Target, periplasmic mercury ion-binding protein: MSHEKTVLRWASVLSLLTAPTWASIQTVMLSVSSMNCPVCPITVKKALNKVPGVSKTNMNFEKRQAIVTFDDAKTSVDALTRATRDAGYPSVLAGSRNE

Starting binder, a 126-residue nanobody (VHH): QVQLVESGGGLVQAGGSLRLSCAASGRTDGILGTGWFRQAQGKEREFVATIRSFDDETYYTNSVKGRFTISRDDATNTVYLQMNSLKPEDTAIYYCAALLRWSPSTFRDPSRYPYWGQGTQVTVSS

Predicted starting complex, target first:
């Protein structure tokens, strides 16, 4: 089967500048309990979308959650939570605390 | 802490069916994916199937596509694996596992799962 295709893709890895960026894509859930109004998710989504490396933000107001897809080579969960805090909506990574 | 409890394993003849259940309890609010891995005698634990909790997208290893179906019940925090057309090579201990982060490149890697059930034995006789 396509042994030669597989080998060629590995040979291309000698160019370290072409590492696949999808390998660093992650999705996390943030708990944003401070969203107390129906329009609050708009501000939170805008703040998260401004973070370089964020590619998708889905808000769930009913659960007070943001689901964020991002490139962890460009940003981090800490940058995401800073962005929501700076917008007036402190958040934490869901499942990270001992409650 | 998240606790995962599997059930539904057993002995079945080839061509038969089993339905595995994985009940999650504790702090389940951060779970982004729940899935199944299996470990046959003398082999490494391998990915079988997973379902994402926020959009119900499903993923299967190639050897089970068309035979196994993963699904969720939100009301009971339970994930199911319906296993049809079972073959002797499906014999393994089946483990439920839960993810707190989703990565398209690593969701098949058992080392990325922080929470595991105890496992349930599935034996398919010829």
């Amino acid at each position: 089967m396509s042994h030669e295709k597989t080998v060629l893709r590995w040979a291309s890895v000698l160019s370290l500048l072409t590492a696949p960026t999808w390998a660093s894509i992650q999705t996390v859930m943030l708990s944003v309990s401070s969203m107390n109004c129906p329009v609050c998710p708009i501000t939170v989504k805008k703040a998260l979308n401004k973070v370089p490396g964020v590619s998708k933000t889905n808000m769930n107001f009913e659960k007070r959650q943001a689901i964020v897809t991002f490139d962890d080579a460009k940003t981090s969960v800490d940058a995401l939570t800073r962005a929501t805090r700076d917008a007036g909506y402190p958040s934490v990574l869901a499942g990270s605390r001992n409650e | 802490q998240v606790q995962l409890v599997e059930s539904g394993g057993g002995l079945v003849q080839a061509g038969g069916s089993l339905r595995l259940s994985c009940a999650a309890s504790g702090r389940t609010d951060g779970i982004l994916g729940t899935g199944w891995f299996r470990q046959a005698q003398g082999k490494e634990r391998e990915f079988v199937a997973t379902i994402r909790s926020f959009d119900d997208e499903t993923y299967y290893t190639n050897s089970v596509k068309g035979r196994f179906t993963i699904s969720r019940d939100d009301a009971t925090n339970t994930v199911y694996l319906q296993m049809n057309s079972l073959k002797p090579e499906d014999t393994a201990i089946y483990y439920c596992a839960a993810l707190l982060r989703w990565s398209p490149s690593t969701f098949r890697d058992p080392s990325r799962y922080p929470y595991w059930g105890q496992g349930t034995q599935v034996t398919v006789s010829s």

The site centers on the target strand from Ile25 to Met29, with Ile67 on another strand and loop residues including Trp22, Ala94 and Glu99. Binder CDR3 hydrogen-bonds to the backbone of the central strand, while CDR1 and CDR2 supply side-chain packing. Numbering is sequential along each chain and follows no antibody scheme. None of these binders has been made or assayed; all structures and binding effects are computed.

## Mutant 1: R101D and S105R

Here R101D and S105R are examined together in CDR3. Predicted binding is greatly diminished relative to the parent, the best design so far. Parent Arg101 rests against target Val28, and Ser105 only grazes target Trp22 and Ala23. The mutant has no reliable pose, and the charge reversal cannot be separated from the added arginine.

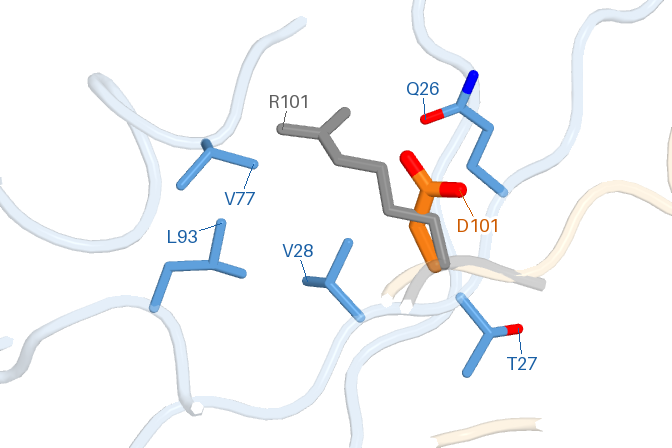
R101D near target Gln26, Thr27 and Val28, with the old side chain gray, the new one orange and target residues blue. Only one of the repeated predictions is pictured each time, with dashes for its possible hydrogen bonds; some don't hold up in repeat predictions, and the text doesn't count them.

## Mutant 2: R101S

With R101S, modelled binding comes out weaker than for the parent. Serine only brushes target Gln26, Thr27 and Val28. The long aliphatic stem of arginine probably supplies packing on Val28 that a short polar side chain cannot.

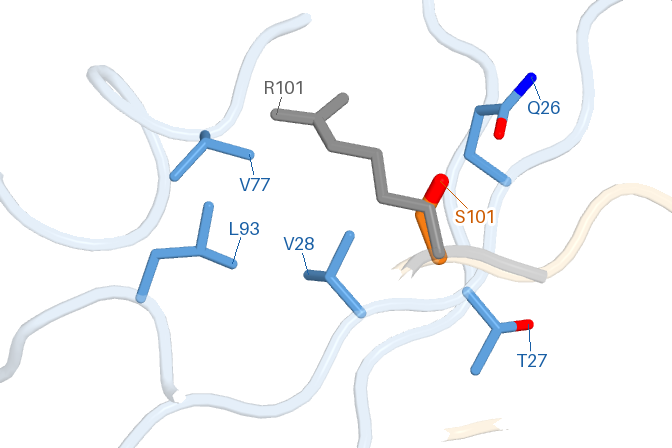
R101S beside target Gln26, Thr27 and Val28.

## Mutant 3: R101A

If R101A is introduced, binding is expected to weaken. Like serine, alanine makes only glancing contact with target Gln26 through Val28. A small nonpolar residue also falls short, which suggests that reach matters here.

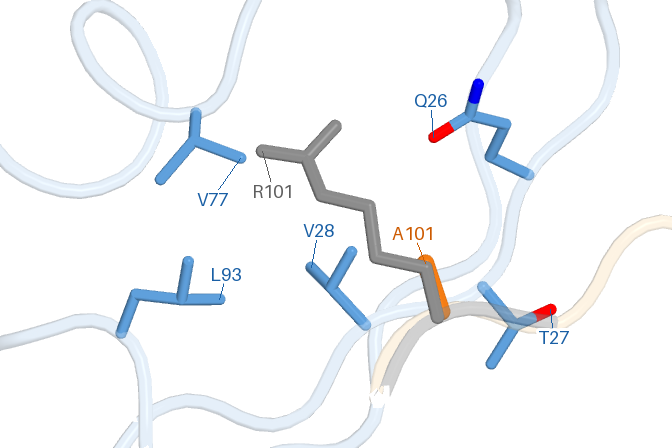
R101A beside target Gln26, Thr27 and Val28.

## Mutant 4: F54Y and R101S

Per the model, F54Y with R101S probably impairs recognition of the target. In CDR2, Tyr54 lies against target Thr27 and Ile67 as phenylalanine does, while Ser101 again gives up the packing on target Val28. R101S alone is unfavorable, so the added hydroxyl cannot be judged beyond its failure to offset that loss.

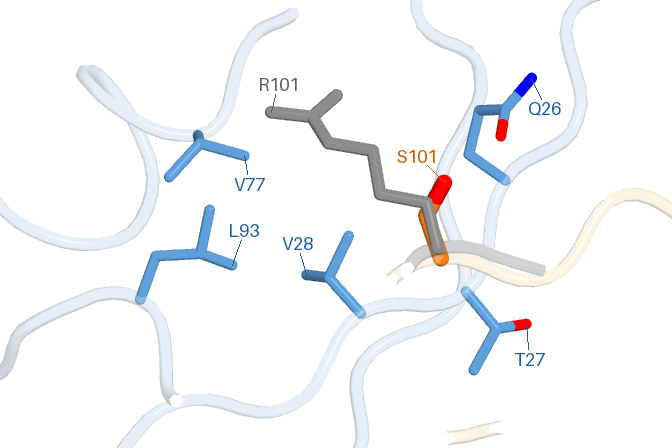
The R101S substitution of this mutant, with target Gln26, Thr27 and Val28.

## Mutant 5: R101S and W102Y

Here R101S is paired with W102Y, and predicted binding is diminished. Tyr102 keeps the backbone-to-backbone hydrogen bond that tryptophan makes with target Thr27, as a main-chain interaction would allow. The slight contact of Ser101 with target Val28 may be enough to explain the decline.

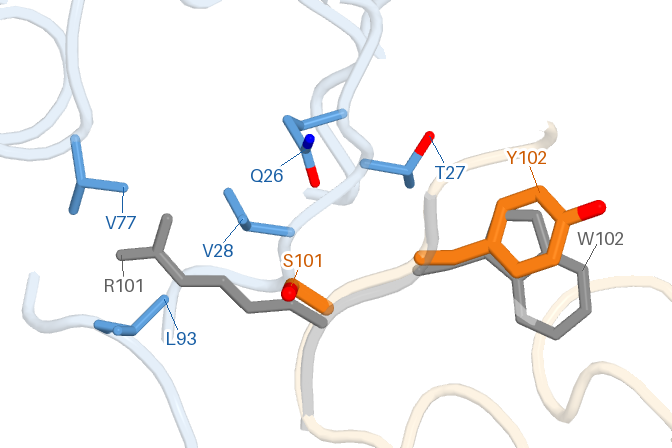
R101S and W102Y, with target Gln26, Thr27 and Val28.

## Mutant 6: R27Y and L32Y

With R27Y and L32Y in CDR1, computed binding comes out far weaker than for the parent. Parent Arg27 lies against target Glu99, and Leu32 covers target Thr27, Val28 and Met29. No dependable pose remains. Removing a positive charge beside glutamate and crowding the strand with a rigid ring are both plausible causes.

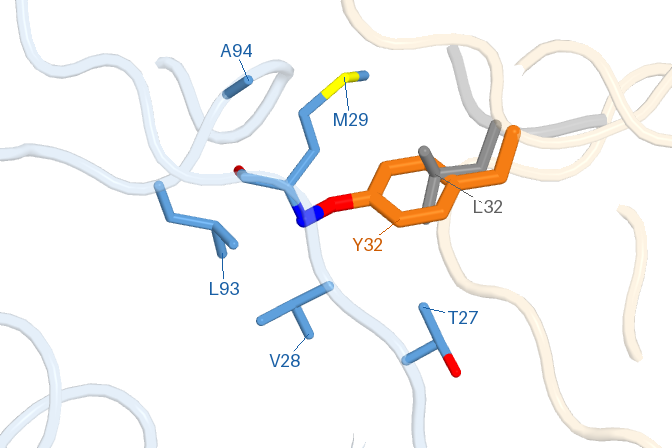
L32Y near target Thr27, Val28 and Met29.

## Mutant 7: F54G

If F54G is introduced, binding is expected to weaken sharply. Glycine removes the ring that covers target Thr27 and Ile67, and the model cannot place the binder with confidence. This nonpolar contact appears to be an anchor, although added loop flexibility may also contribute.

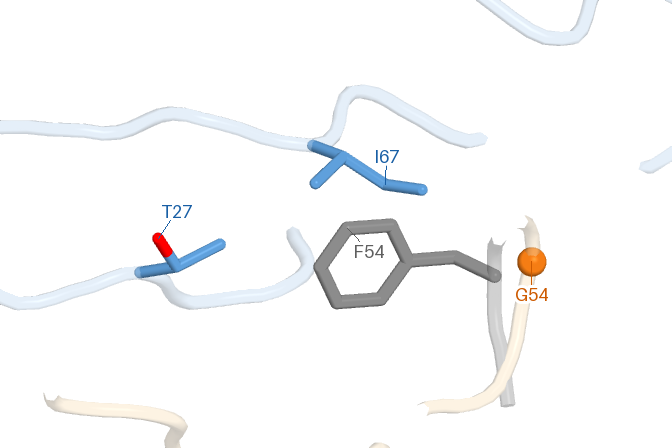
F54G laid onto the parent's pose, with target Thr27 and Ile67.

## Mutant 8: R101A and S105P

Per the model, R101A with S105P probably impairs recognition. Alanine shortens the side chain that meets target Val28, and proline constrains the backbone near target Trp22 and Ala23. The pose becomes uncertain, but R101A is already unfavorable alone, leaving the cost of proline unclear.

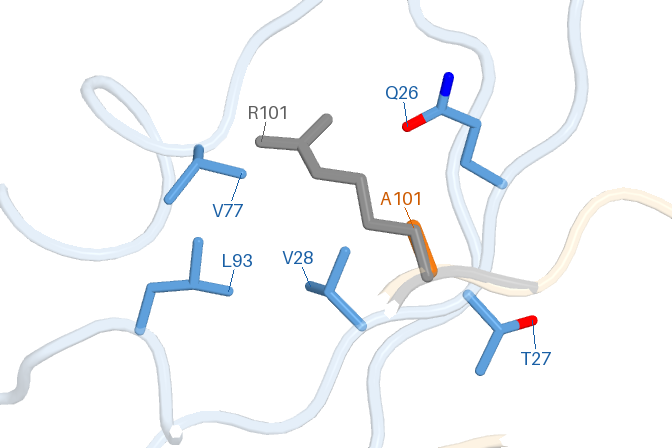
The R101A substitution of this mutant, with target Gln26, Thr27 and Val28.

## Mutant 9: R101D

Here R101D is examined alone. Predicted binding is greatly diminished, and no reliable pose is found, so this substitution suffices to account for mutant 1. Aspartate fares worse than serine or alanine, perhaps because it both loses reach and brings a carboxylate toward nonpolar target Val28.

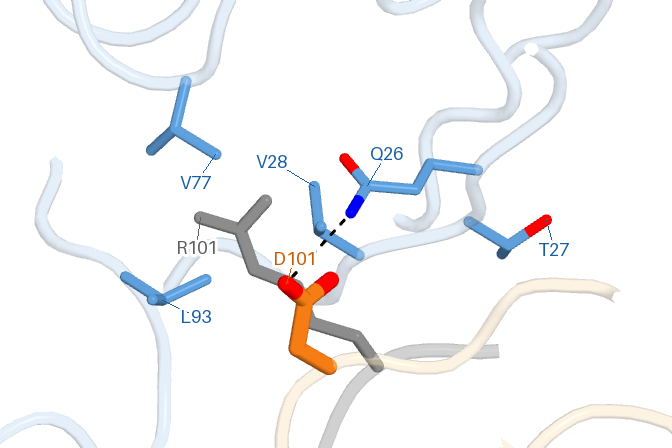
R101D beside target Gln26, Thr27 and Val28.

## Mutant 10: F54L

With F54L, modelled binding comes out weaker than for the parent. Leucine retains the contact with target Ile67 but loses that with Thr27. Hydrophobicity alone seems insufficient, and spanning both residues may take the breadth of an aromatic ring.

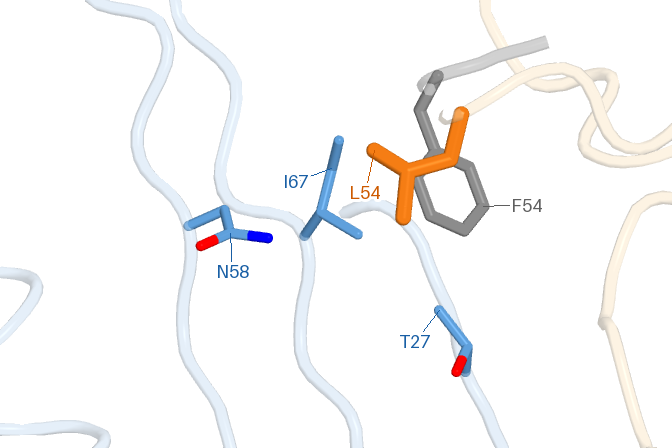
F54L with target Thr27, Asn58 and Ile67.

## Mutant 11: G30A and L32F

If G30A and L32F are introduced, binding is expected to fall steeply. Parent Gly30 just skims target Ala94 and Gly95, while Leu32 sits on target Thr27 through Met29. The mutant lacks a trustworthy pose. As in mutant 6, an aromatic residue at position 32 accompanies the loss, hinting at limited room, although neither mutant isolates it.

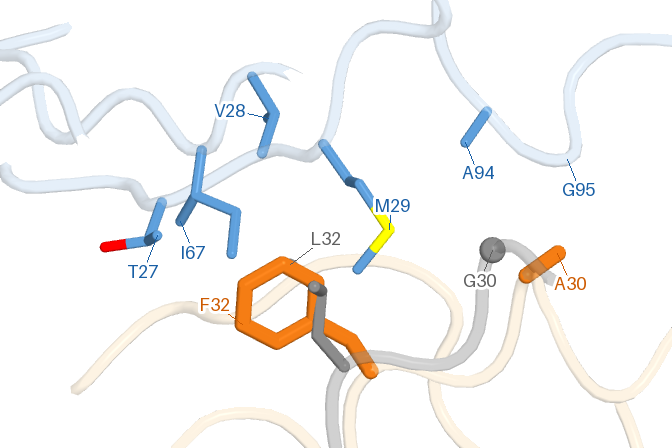
G30A and L32F, with target Thr27, Val28, Met29, Ala94 and Gly95.

## Mutant 12: F54W

Per the model, F54W probably enhances recognition. Tryptophan contacts the same target residues as phenylalanine, Thr27 and Ile67, so no new partner explains the gain. The larger indole may cover them more fully, consistent with the order glycine, leucine, phenylalanine, tryptophan from least to most favorable. This mutant becomes the parent.

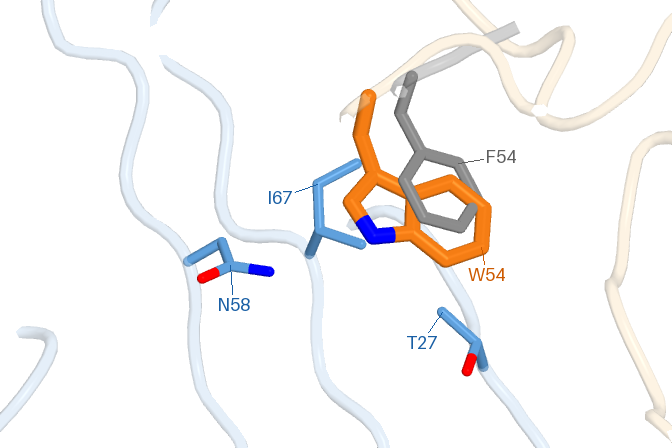
F54W with target Thr27, Asn58 and Ile67.

## Mutant 13: S105V

Here S105V is examined, and predicted binding is essentially unaffected. In the current parent, Ser105 rests on target Trp22; valine reaches Ala23 as well. The extra nonpolar contact with this loop brings no evident benefit, and serine is retained.

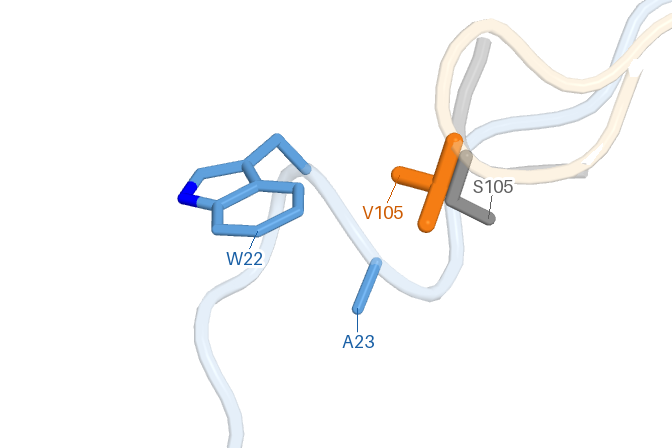
S105V with target Trp22 and Ala23.

## Mutant 14: G30L and L32I

With G30L and L32I, computed binding comes out stronger than for the parent. Gly30 only grazes target Met29 and Ala94, whereas Leu30 settles against target Ala94 and Gly95, whose small size leaves room for a larger partner. Ile32 keeps target Thr27 and Val28 but loses Met29, and binder Asp29 now lies near the like-charged target Glu99.

The new packing by Leu30 is a plausible source of the gain, but the substitutions are not tested separately. Both are carried forward.

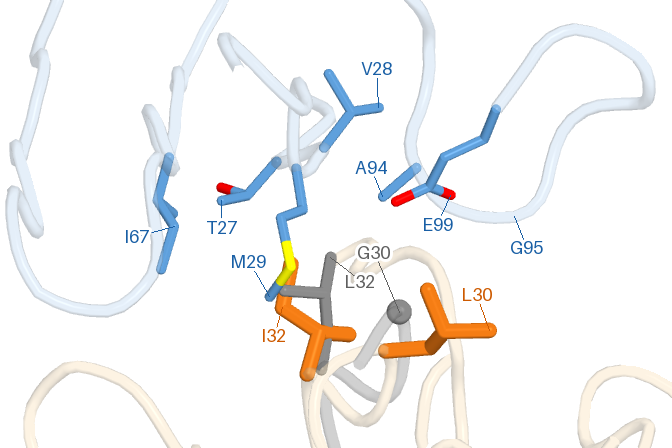
G30L and L32I, with target Thr27, Val28, Met29, Ala94 and Gly95.

## Mutant 15: G33A and P104R

If G33A and P104R are introduced, binding is expected to weaken markedly. Neither glycine nor alanine at position 33 touches the target steadily, and Arg104 only brushes target Ile25, on which proline packs. Binder Trp102 gains packing on target Thr27, and binder Asp29 is no longer near target Glu99. These mixed changes do not explain so large a loss.

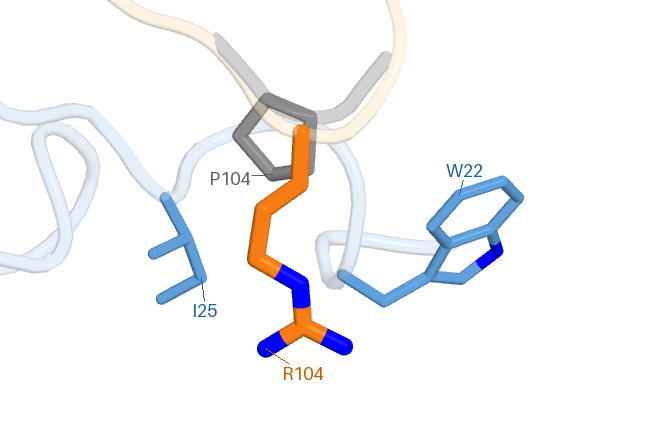
P104R in the double mutant, with target Trp22 and Ile25.

## Mutant 16: P104R

Per the model, P104R alone probably leaves recognition about the same. Arg104 lies against target Trp22 and Ile25 and forms a backbone-to-backbone hydrogen bond with Ile25; unlike proline, it has an amide hydrogen to donate. Binder Arg101 and Ser103 gain hydrogen bonds to target Gln26, and binder Trp102 packs on target Thr27. A salt bridge from binder Asp74 to target Lys63 is lost, possibly offsetting these gains, and the parent is kept.

The comparison implicates G33A in mutant 15, at least alongside Arg104. Its methyl group may disturb the conformation of CDR1.

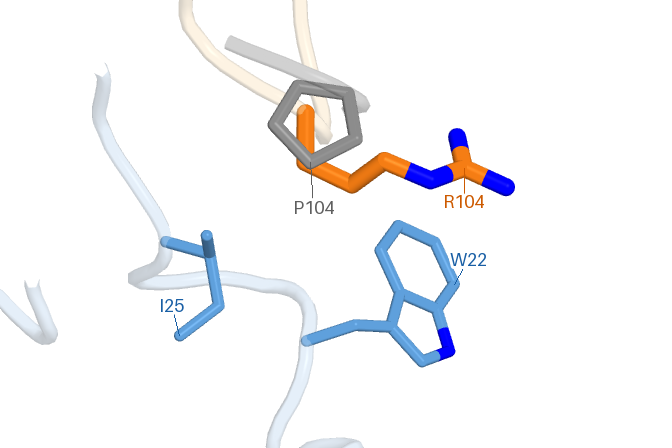
P104R alone, with target Trp22 and Ile25.

## Mutant 17: I32L and P104R

Here I32L is combined with P104R, and predicted binding is enhanced. The restored Leu32 adds target Met29 and Ile67 to the Thr27 and Val28 contacts of isoleucine. Arg104 again packs on target Trp22 and Ile25 and pairs with the Ile25 backbone. Binder Ser103 gains a hydrogen bond to target Gln26, and Ser105 one to the backbone of target Ala23. Binder Asp29 trades its backbone hydrogen bond to target Gln65 for one from its side chain and escapes target Glu99, while binder Asp74 loses its salt bridge to target Lys63.

Since P104R alone is neutral, the gain depends on I32L, by itself or in combination. Leucine branches farther from the backbone and may fit the strand better. This mutant becomes the parent.

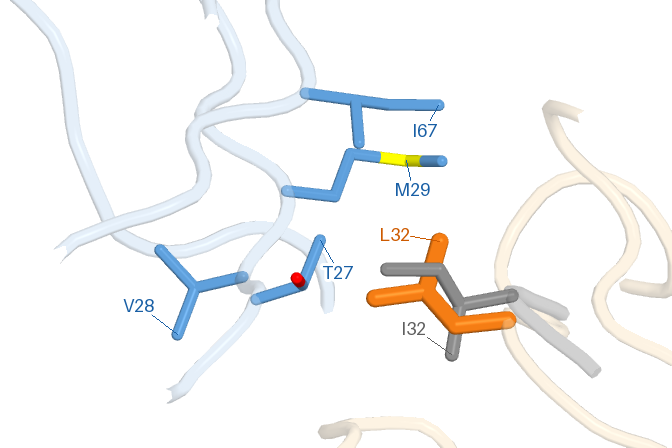
I32L with target Thr27, Val28, Met29 and Ile67.

## Mutant 18: R27S and D29E

With R27S and D29E, modelled binding comes out far weaker than for the parent. Parent Arg27 forms a salt bridge with target Glu99, whereas serine makes no stable contact. Glu29 loses the hydrogen bond of aspartate to target Gln65 and only skims target Met29, Lys63 and Gln65. Binder Leu30 also loses its packing on target Ala94 and Gly95. The two polar contacts may hold CDR1 in place, but their separate contributions are unresolved.

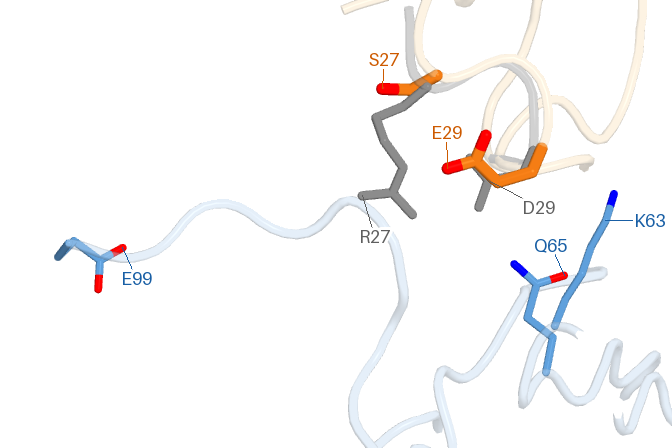
R27S and D29E, with target Lys63, Gln65 and Glu99.

## Final design and site requirements

The best design overall is mutant 17: QVQLVESGGGLVQAGGSLRLSCAASGRTDLILGTGWFRQAQGKEREFVATIRSWDDETYYTNSVKGRFTISRDDATNTVYLQMNSLKPEDTAIYYCAALLRWSRSTFRDPSRYPYWGQGTQVTVSS

It differs from the starting binder by G30L, F54W and P104R. Its predicted binding is far stronger, and its interface is modelled with confidence.

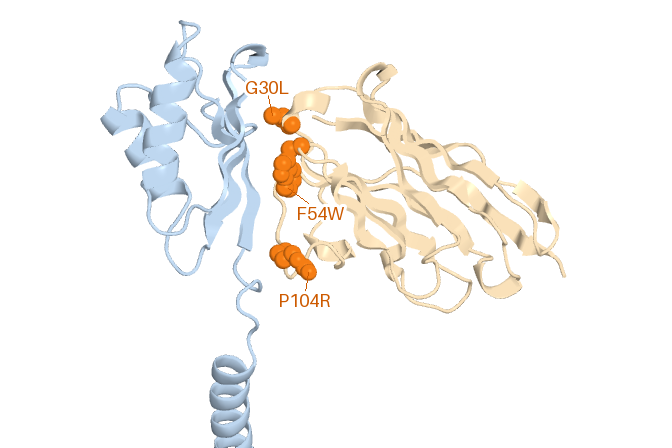
The final complex, with the target pale blue, the binder pale orange and side chains that differ from the start as orange spheres.

The predictions favor broad nonpolar coverage of the target's strands: a large aromatic residue, preferably tryptophan, at binder position 54 over target Thr27 and Ile67, leucine at 32 across target Thr27 through Met29, and arginine at 101 reaching target Val28. Binder positions 102 and 104 pair with the target backbone at Thr27 and Ile25, with Arg104 favored only alongside Leu32. At the edges, the preferred design places Leu30 against target Ala94 and Gly95, Arg27 opposite target Glu99 and Asp29 at target Gln65. Position 105 accepts serine or valine.

The predictions disfavor short or acidic residues at binder position 101 and small or nonaromatic residues at 54. On evidence from double mutants only, they also argue against aromatic residues at 32, alanine in place of Gly33, and replacing Arg27 and Asp29 together.